Fitting an antibody to a glutamate loop on a PIN domain

The most distinctive residue of this site is a glutamate in a short loop, flanked by helices that offer tyrosines and small aliphatic side chains. It belongs to a PIN domain-containing protein from Sulfolobaceae, and our binder is an antibody Fv. Every structure and outcome here is computed; nothing has been measured.

The target: MIVDTGVLIEYINEAGKYHEKVRKLIESSTSLFVTPITLSEVLYVSYRVYREAGLNDANDYAKEFVEWLSSKLKVTEINHEIVIKAGEIKKKYGIALPDCYVIATADYLKDKALFKKEKEIIQAPDRIRKELGDIITFIDEI

The starting binder: VH: EVQLVESGGGLVQPGGSLRLSCAASGFPLSDHPMSWVRQAPGKGLEWVSVIYSRGITVYADSVKGRFTISRHNSKNTLYLQMNSLRAEDTAVYYCARMDYDDRVWGQGTTVTVSS VL: DIVMTQSPSFLSASVGDRVTITCRASQGDEDYYVAWYQQKPGKAPKLLIYATDDLDSGVPSRFSGSGSGTEFTLTISSLQPEDFATYYCQQLGILRYGTFGQGTKLEIK

Folding the sequences together gives this model.
Amino acid sequence: MIVDTGVLIEYINEAGKYHEKVRKLIESSTSLFVTPITLSEVLYVSYRVYREAGLNDANDYAKEFVEWLSSKLKVTEINHEIVIKAGEIKKKYGIALPDCYVIATADYLKDKALFKKEKEIIQAPDRIRKELGDIITFIDEI
Amino acid sequence: EVQLVESGGGLVQPGGSLRLSCAASGFPLSDHPMSWVRQAPGKGLEWVSVIYSRGITVYADSVKGRFTISRHNSKNTLYLQMNSLRAEDTAVYYCARMDYDDRVWGQGTTVTVSS
Amino acid sequence: DIVMTQSPSFLSASVGDRVTITCRASQGDEDYYVAWYQQKPGKAPKLLIYATDDLDSGVPSRFSGSGSGTEFTLTISSLQPEDFATYYCQQLGILRYGTFGQGTKLEIK
């Protein structure tokens, strides 16, 4: 499975509903993949979370988390086919570009794109489900 | 059976120090976010500090720089080191496990800061 | 950082009354939620509601929670004698054990 930022942030959300499921997924021998774009987004989002929690050195904590994720997950490569597909998904559905890369990478690898909640892929959920349902899955469905 | 038992409360002079302990049983303390919450006599609840399973610590502004939360994983015990104590730190101190859908509380230990 | 303000601070009511307690956060996010607690004198707080509107195990169905963003409500649909206590809200988020509200003391009229 290729995992998005929302799933990965649940690892640090220890009181969160999905924390235990995400912890087991990442810490198990399960083959999880992450795009380089998603890792950059994880850095920014976790930095914001740590800063808002009042931590000194929030950027250092965020870098440490991304480095640890890079050691636990398989970081995907981005090729021309994935670039074109991600752009086509962005054009057709209007979802955030990092999510387009998650979906395009999942399609390329014949695997699933794992998201936390449907609202993280906001525009036209019924259309996305109908046309991308074989590629996209959510944490509640696994 | 899941249980938290606080100890180490007592009478201390202003400017003094005290260390509270919280012995956990029935679960590994290091797998959960663990908090200290206090309640002054006749007052409401005040969150004091939390230590997360990965060791990150967060403090309320009122205690930052004076109090230190820590744990000893092999002893399954949470600690609160309180330095530079003030009269307004007088309270019952609770240790708590605060998960998404569950709370476990200790019975509390009383700290009195008085001349 | 986040301030939780409860209203009212004090409430006098009779058995059978419908009671509403409001909690307002100084800032909110879609990933924040509120827990509600009941506390009786000399006792540790008891969890009533987690995740804004989910009842804790064994809590009577007369208790309900609602709200989003910065405003949250605890409702007791038909007050019982054992419900006379102090009630607290607490905002929770990612890496944030938020502050408690100042409390609402519910007394018999």
């Amino acid at each position: 499975m290729i995992v998005d930022t929302g799933v990965l942030i649940e690892y640090i959300n220890e009181a969160g509903k999905y924390h235990e499921k995400v912890r087991k997924l990442i810490e198990s021998s399960t083959s999880l993949f992450v795009t380089p774009i998603t890792l950059s987004e994880v850095l920014y989002v976790s930095y914001r979370v740590y800063r808002e929690a009042g931590l000194n050195d929030a950027n250092d904590y965020a870098k440490e988390f991304v480095e640890w994720l890079s050691s636990k997950l398989k970081v995907t490569e981005i090729n021309h086919e994935i670039v074109i597909k991600a752009g086509e998904i962005k054009k057709k559905y209007g979802i955030a570009l990092p999510d387009c890369y998650v979906i395009a990478t999942a399609d390329y690898l014949k695997d699933k794109a794992l998201f936390k909640k449907e609202k993280e892929i906001i525009q036209a959920p019924d259309r996305i489900r109908k046309e991308l349902g074989d590629i996209i899955t959510f944490i509640d469905e696994i | 059976e899941v249980q938290l038992v606080e100890s180490g409360g007592g009478l201390v002079q202003p400017g003094g120090s005290l260390r509270l302990s919280c012995a956990a049983s029935g679960f590994p303390l290091s797998d959960h976010p663990m908090s200290w919450v206090r309640q002054a006599p006749g007052k409401g609840l005040e969150w004091v500090s939390v230590i997360y399973s990965r060791g990150i610590t967060v403090y309320a502004d009122s205690v930052k720089g004076r109090f230190t939360i820590s744990r000893h994983n092999s002893k399954n015990t949470l600690y609160l080191q309180m330095n530079s104590l003030r009269a307004e730190d007088t309270a019952v101190y609770y240790c708590a496990r605060m998960d998404y859908d569950d709370r476990v509380w200790g019975q509390g230990t009383t700290v009195t800061v008085s001349s | 950082d986040i301030v939780m303000t409860q209203s009212p601070s004090f409430l006098s009511a009779s058995v059978g009354d419908r009671v509403t307690i409001t909690c307002r956060a100084s800032q909110g996010d879609e990933d924040y939620y509120v827990a509600w607690y009941q506390q009786k004198p000399g006792k540790a707080p008891k969890l009533l509601i987690y995740a804004t509107d989910d009842l804790d195990s064994g809590v009577p169905s007369r208790f309900s929670g609602s709200g989003s963003g910065t405003e949250f409500t605890l409702t007791i649909s038909s007050l019982q004698p054992e419900d006379f206590a102090t009630y607290y809200c607490q905002q929770l988020g990612i890496l944030r054990y938020g502050t408690f509200g100042q409390g609402t003391k519910l007394e018999i009229k």

Heavy-chain residues carry the prefix H:, light-chain residues L:, and target residues none. Numbering is sequential along each chain and follows no antibody scheme. Each design is compared with the parent, the best design so far.

The glutamate is Glu14. Initially H:Pro33 and H:Tyr52 lie against it, while H:Ser53 and the backbone of H:Arg54 hydrogen-bond to it. H:Tyr100 covers the continuation of its loop, Ala15 to Lys17. H:Ile56 and CDR-L3 meet the surface around Tyr50, and L:Glu30 pairs with Lys119.

We begin with H:Y52L and L:V34L, which together are predicted to bind more tightly than the parent. In CDR-H2, leucine rests against Glu14 as the bulkier tyrosine did. Position L:34, in CDR-L1, has no steady target contact either way. Elsewhere, H:Val58 reaches Ala53 and H:Lys64 hydrogen-bonds to the Gly54 backbone, suggesting that the antibody settles a little differently. We cannot divide the credit, and both changes enter the new parent.

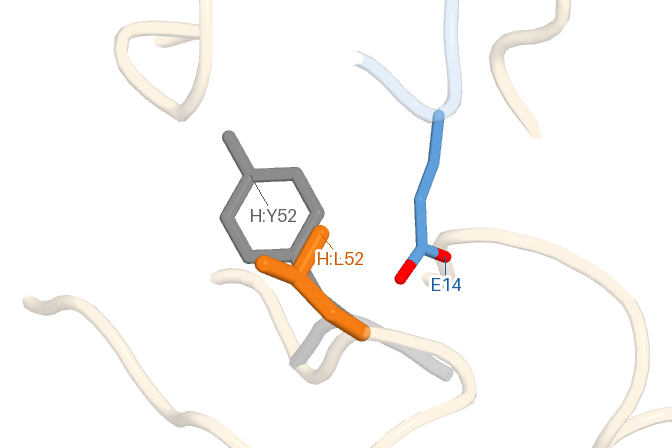
H:Y52L beside Glu14, with the old side chain gray, the new one orange and target residues blue. Only one of the repeated predictions is pictured each time, with dashes for its possible hydrogen bonds; only those that persist from model to model count as bonds in the text.

Carrying H:L52F and H:D99G, the binder is predicted to be about as strong as the parent. Phenylalanine keeps the contact with Glu14, and position H:99, in CDR-H3, only grazes Ala15 with or without a side chain. Both positions seem to allow some latitude. The parent stays.

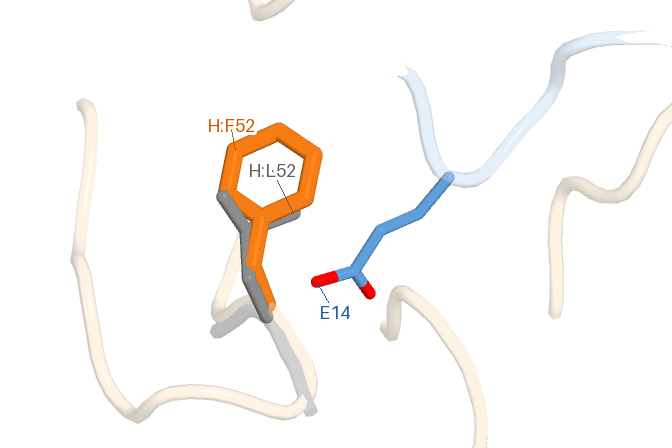
H:L52F beside Glu14.

With H:P33A and H:V58I, predicted recognition improves. Alanine in CDR-H1 still lies against Glu14 and adds a backbone hydrogen bond to it; unlike proline, it has an amide hydrogen to donate. In CDR-H2, isoleucine's extra carbon extends the contact from Ala53 to Leu55, a good nonpolar match. Either gain could explain the result, and both changes are carried forward.

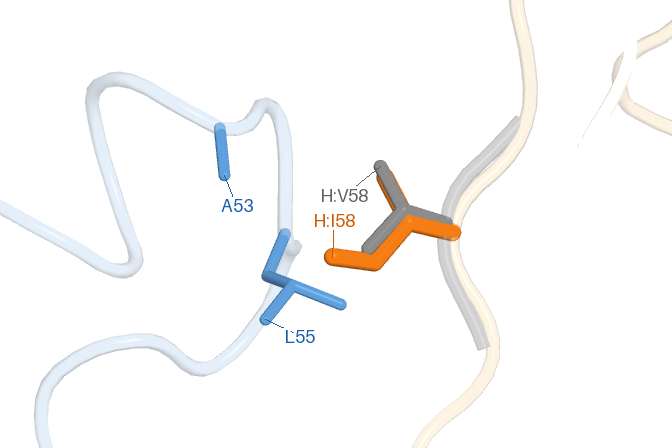
H:V58I with Ala53 and Leu55.

H:Y100S with L:Y97H gives far looser predicted binding. In the parent, H:Tyr100 lies over Gly16 and Lys17, and L:Tyr97, in CDR-L3, over Ala15. The new complex cannot be modelled reliably, so there are no new contacts to read. Shrinking both tyrosines plausibly leaves this loop poorly covered, and neither change is kept.

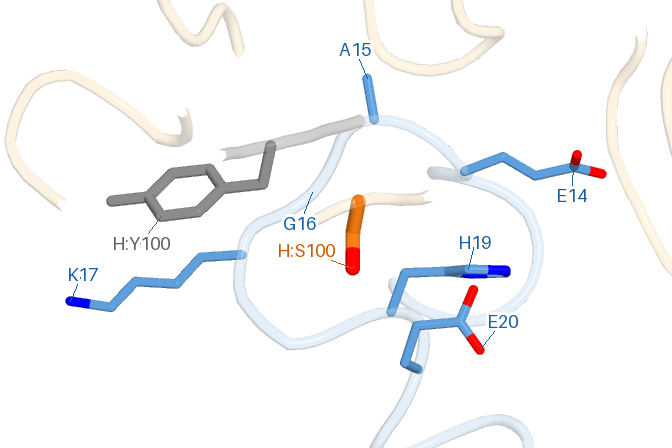
H:Y100S by the target stretch from Glu14 to Glu20.

Carrying H:S53N and L:L95F, the binder is expected to be much weaker. Asparagine in CDR-H2 keeps the backbone hydrogen bond to Glu14 but loses the one made by serine's hydroxyl. Phenylalanine in CDR-L3 meets Val49, Tyr50 and Ala53, as leucine did, while L:Asp31 loses a salt bridge that the parent makes with Lys116. The lost polar bonds are reasonable suspects, though the larger ring may also fit less well. We keep the parent.

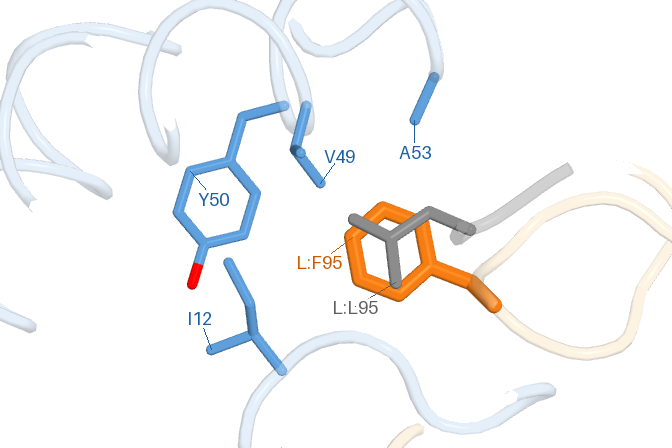
L:L95F among Ile12, Val49, Tyr50 and Ala53.

Should we make H:A33T and H:L52F, predicted recognition deteriorates sharply. Threonine hydrogen-bonds to Glu14 through its side chain, but alanine's backbone bond and packing disappear. Phenylalanine still touches Glu14. H:Tyr100 gains Ala15, and the bridge to Lys116 breaks. Since H:L52F was tolerated earlier, suspicion falls on the branched threonine, although that earlier design had different neighbors. Both changes are dropped.

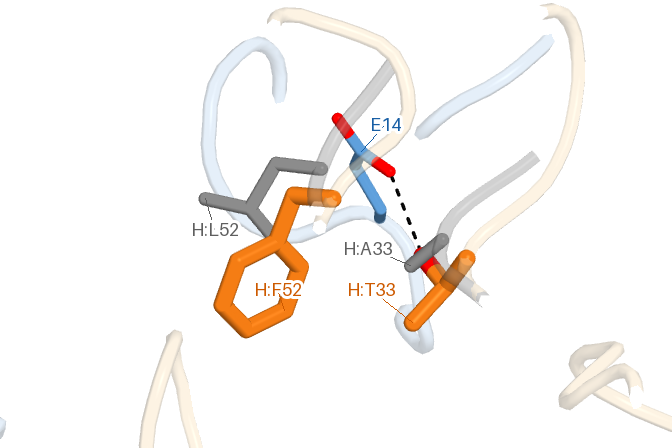
H:A33T and H:L52F around Glu14.

The pair H:L52I and H:I58Y is predicted to bind far more loosely and is also dropped. No dependable arrangement emerges to replace the old contacts of H:Leu52 with Glu14 and H:Ile58 with Ala53 and Leu55. Isoleucine branches closer to the backbone than leucine, and tyrosine is much larger than isoleucine, so either might disturb CDR-H2.

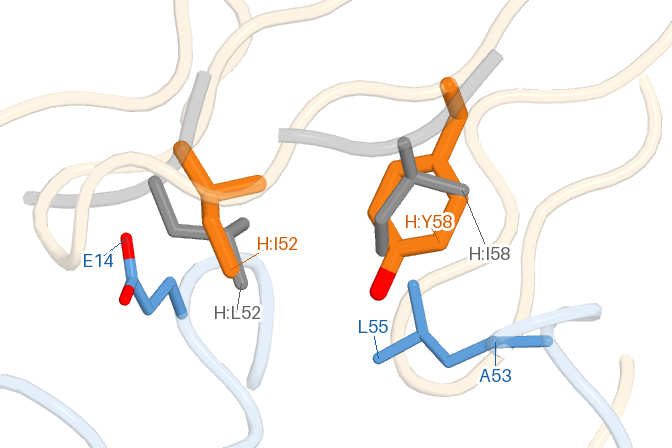
H:L52I and H:I58Y with Glu14, Ala53 and Leu55.

Carrying H:A33N and H:R54F, the binder is computed to be much weaker, and its placement is too uncertain to interpret. In the parent, H:Ala33 holds Glu14 while H:Arg54, in CDR-H2, lies against Tyr11 and Trp68. Asparagine may crowd the glutamate, and phenylalanine lacks the reach and positive charge that suit arginine to aromatic neighbors. The parent stands.

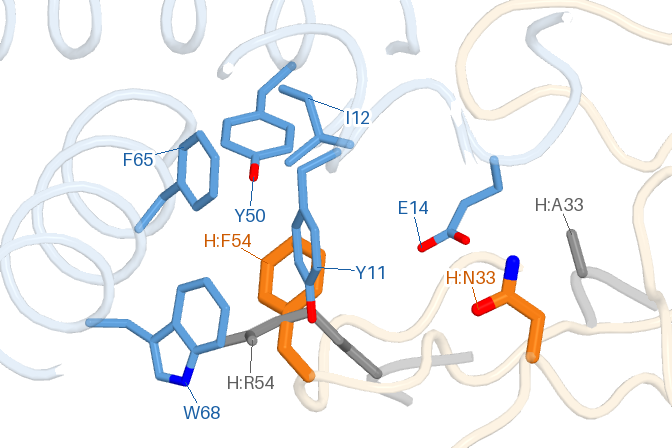
H:A33N and H:R54F near Tyr11, Glu14 and Trp68.

With H:Y100E and L:Y33R, predicted recognition declines. Glutamate keeps the contact with Gly16 and hydrogen-bonds to the Lys17 backbone, and its own backbone bonds to that of Ala15. In CDR-L1, however, a tyrosine resting on Gly16 becomes an arginine near the like-charged Lys117. H:Ala33 also lets go of Glu14, and H:Ile56 of Tyr50. Repulsion and lost contacts apparently outweigh the new bonds, and neither change survives.

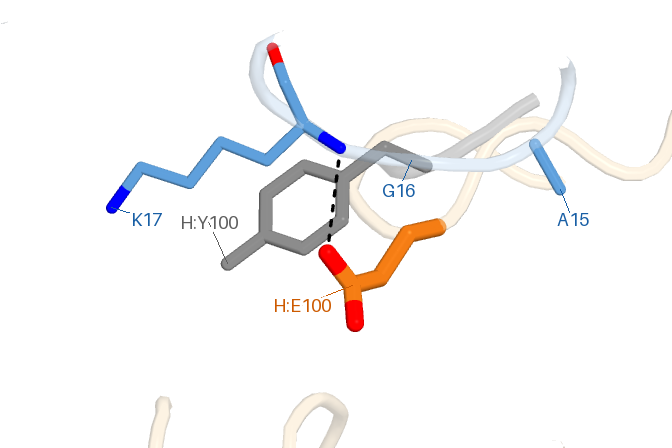
H:Y100E with Ala15, Gly16 and Lys17.

H:R54W with H:I56M is predicted to bind more loosely. Tryptophan sits against Ile12 and Glu14 instead of Tyr11 and Trp68, whereas methionine preserves isoleucine's contacts with Tyr50, Leu55 and Tyr61. The light chain gains contacts with Asn13 and Glu52, but Glu14 loses the H:Ala33 backbone bond and its contact with H:Leu52, and H:Ile58 leaves Leu55. The bulky ring may be displacing its neighbors, so we keep the parent.

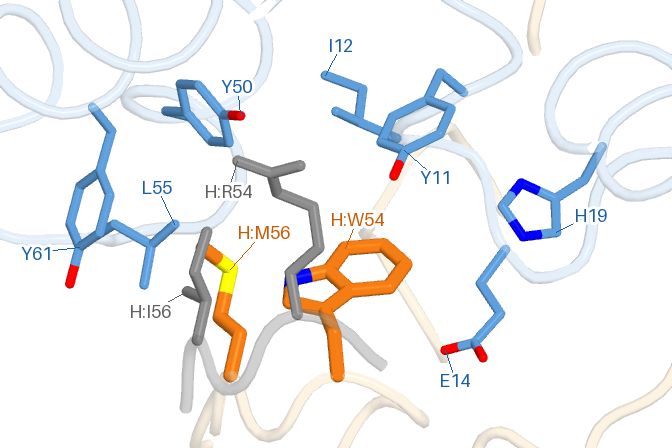
H:R54W and H:I56M near Tyr11, Ile12, Glu14, Tyr50, Leu55 and Tyr61.

Carrying H:I58V and L:R96G, the binder is expected to be far weaker. Valine keeps Ala53 but gives up Leu55. The CDR-L3 arginine only brushed Glu52, and glycine only brushes Ala15, yet its neighbors suffer: L:Leu95 loses Ala53 and L:Tyr97 loses Ala15. Glycine may make the loop too flexible, adding to the cost of the shorter valine. The parent is retained.

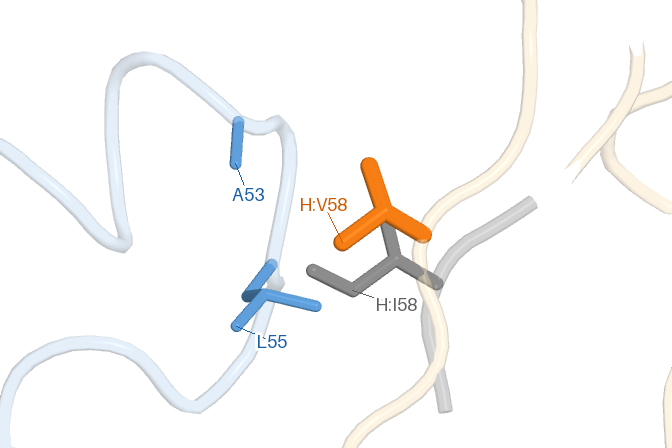
H:I58V with Ala53 and Leu55.

Should L:Y33W and L:I94P be introduced, predicted recognition worsens. Tryptophan covers Ala15 as well as Gly16, but proline in CDR-L3 keeps only Val49, where isoleucine also reached Asn13. The bridge to Lys116 is lost too. The wider aromatic contact seems not to repay these losses, and both changes are set aside.

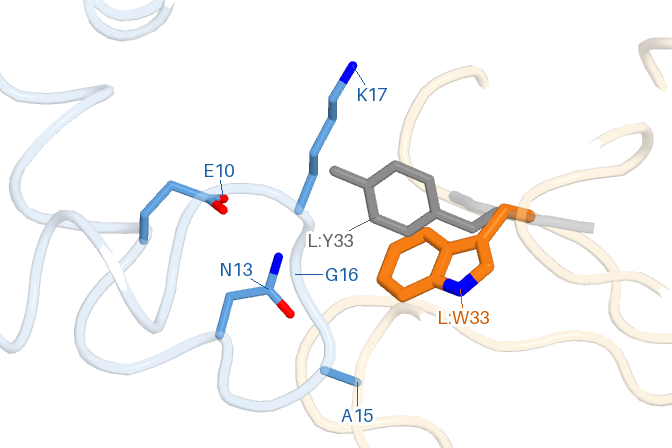
L:Y33W near Asn13, Ala15, Gly16 and Lys17.

H:I56N with H:D99E is predicted to be about level with the parent, which stays. Asparagine in CDR-H2 retains Tyr61 but loses Tyr50 and Leu55, while the glutamate merely skims Glu14 and Ala15. Giving up nonpolar contact usually carries a cost, so the contacts do not explain this result. Position H:56 may matter less than it appears to.

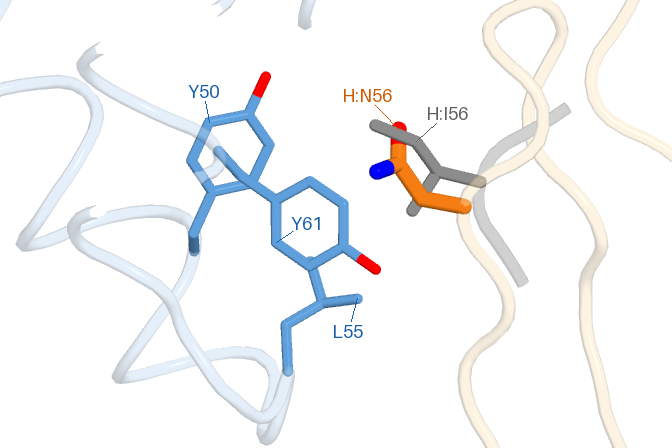
H:I56N with Tyr50, Leu55 and Tyr61.

Carrying H:A33K and L:Y97K, the binder is computed to be much weaker. A lysine beside Glu14 looks attractive, but it only lies against the glutamate, forming no salt bridge and losing the backbone bond. The light-chain lysine leaves Ala15 and scarcely reaches Ala53. H:Ile58 loses Ala53, and a new bridge from H:Asp31 to Arg23 does not compensate. Opposite charge probably helps only where the geometry suits it. Neither change is kept.

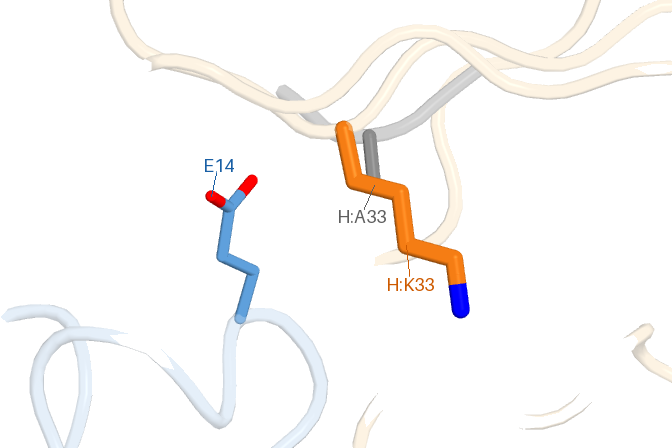
H:A33K beside Glu14.

With H:D99E and H:Y100D, predicted recognition falls steeply, and the parent stays. Position H:99 remains marginal. Aspartate at H:100 touches Ala15, Gly16 and Lys17 and forms hydrogen bonds with the loop's backbone, but the Lys116 bridge and the contact of H:Ile58 with Leu55 vanish. H:D99E appeared earlier without net harm, which points toward the loss of tyrosine. A small charged group is costly to strip of water and may substitute poorly for a broad ring.

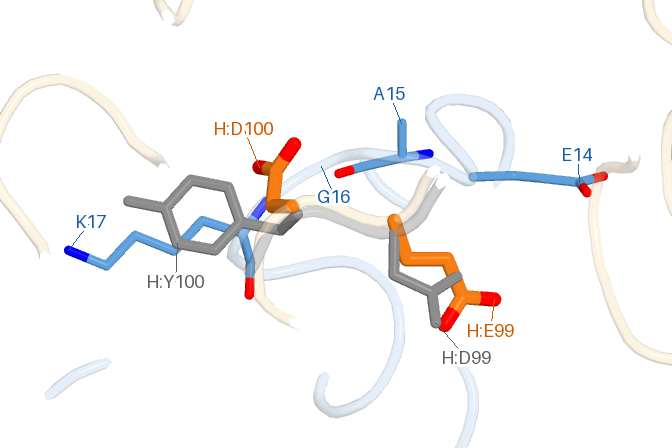
H:D99E and H:Y100D along Glu14, Ala15, Gly16 and Lys17.

H:I58V with L:Y97N is predicted to bind far more loosely. Valine now hardly reaches Ala53 or Leu55, and asparagine abandons Ala15 for a faint contact with Ala53. L:Tyr33 gains Ala15 and a hydrogen bond to Asn13, and L:Arg96 bonds to the Glu14 backbone, but these apparently cannot replace the lost packing. We keep the parent.

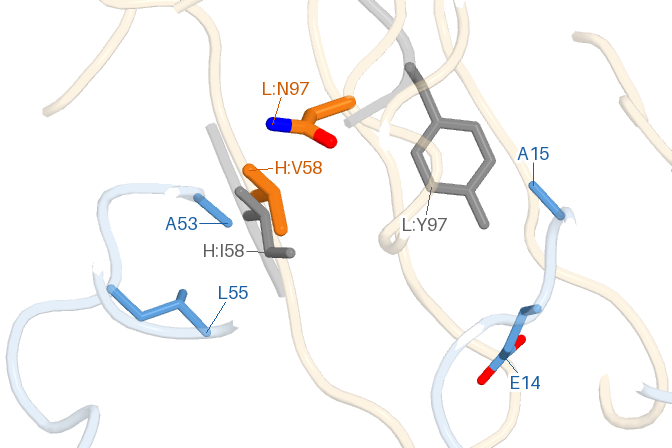
H:I58V and L:Y97N with Glu14, Ala15, Ala53 and Leu55.

Carrying H:D99T and L:Y33L, the binder is predicted to be stronger. Threonine only skims Glu14 and Ala15. Leucine trades tyrosine's contact with Gly16 for a light touch on Ala15, and L:Tyr97 loses Ala15. These contacts do not explain the gain. Removing a negative charge near Glu14 might help, but the earlier design with H:D99G showed no benefit, so the cause remains open. Both changes are kept.

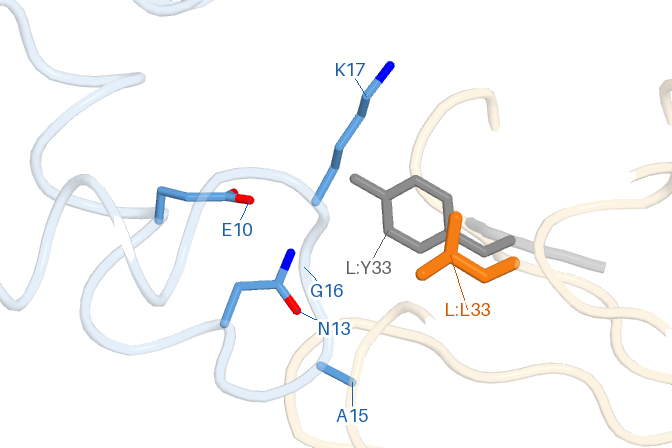
L:Y33L near Asn13, Ala15, Gly16 and Lys17.

This is the best design overall, with a confidently modelled interface and far better predicted binding than the start. It carries H:P33A, H:Y52L, H:V58I, H:D99T, L:Y33L and L:V34L.

Its sequence: VH: EVQLVESGGGLVQPGGSLRLSCAASGFPLSDHAMSWVRQAPGKGLEWVSVILSRGITIYADSVKGRFTISRHNSKNTLYLQMNSLRAEDTAVYYCARMTYDDRVWGQGTTVTVSS VL: DIVMTQSPSFLSASVGDRVTITCRASQGDEDYLLAWYQQKPGKAPKLLIYATDDLDSGVPSRFSGSGSGTEFTLTISSLQPEDFATYYCQQLGILRYGTFGQGTKLEIK

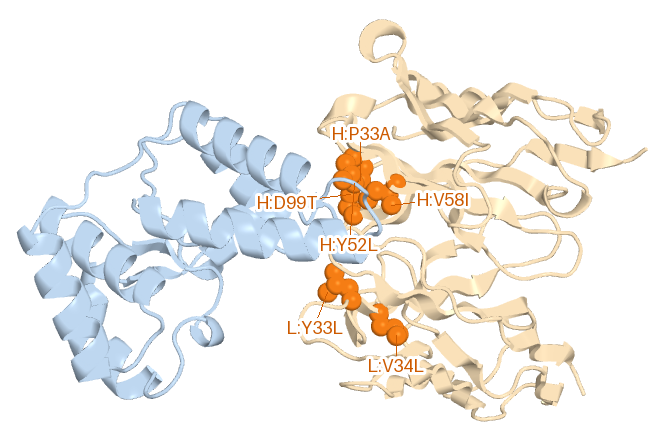
The whole final complex, with the target pale blue, the binder pale orange and side chains that differ from the start as orange spheres.

What does this target want? Because the changes came in pairs, the preferences at single positions are inferences. Above all, the predictions favor a close fit around Glu14: a small alanine with a free backbone amide at H:33, a hydrogen-bonding serine at H:53, and leucine at H:52, where phenylalanine can be tolerated. Beside these, they favor arginine at H:54 against Tyr11 and tyrosine at H:100 over Gly16 and Lys17.

On the neighboring nonpolar surface, they favor medium-sized aliphatic side chains: H:Ile58 on Ala53 and Leu55, L:Ile94 on Asn13 and Val49, and L:Leu95 on Val49, Tyr50 and Ala53. In the final model, L:Glu30, L:Asp31 and L:Arg96 supply complementary charges for Lys119, Lys116 and Glu52. Positions H:56 and H:99 appear more forgiving, and L:33 does well with a leucine that makes little contact.

The predictions argue against threonine, asparagine or lysine at H:33, aromatic replacements for H:Arg54, small or acidic residues at H:100, valine or tyrosine at H:58, glycine or proline at the CDR-L3 positions tried, and positive charge near Lys117. They also favor keeping L:Tyr97: every design that replaces it fares far worse, although it makes no steady target contact in the final model.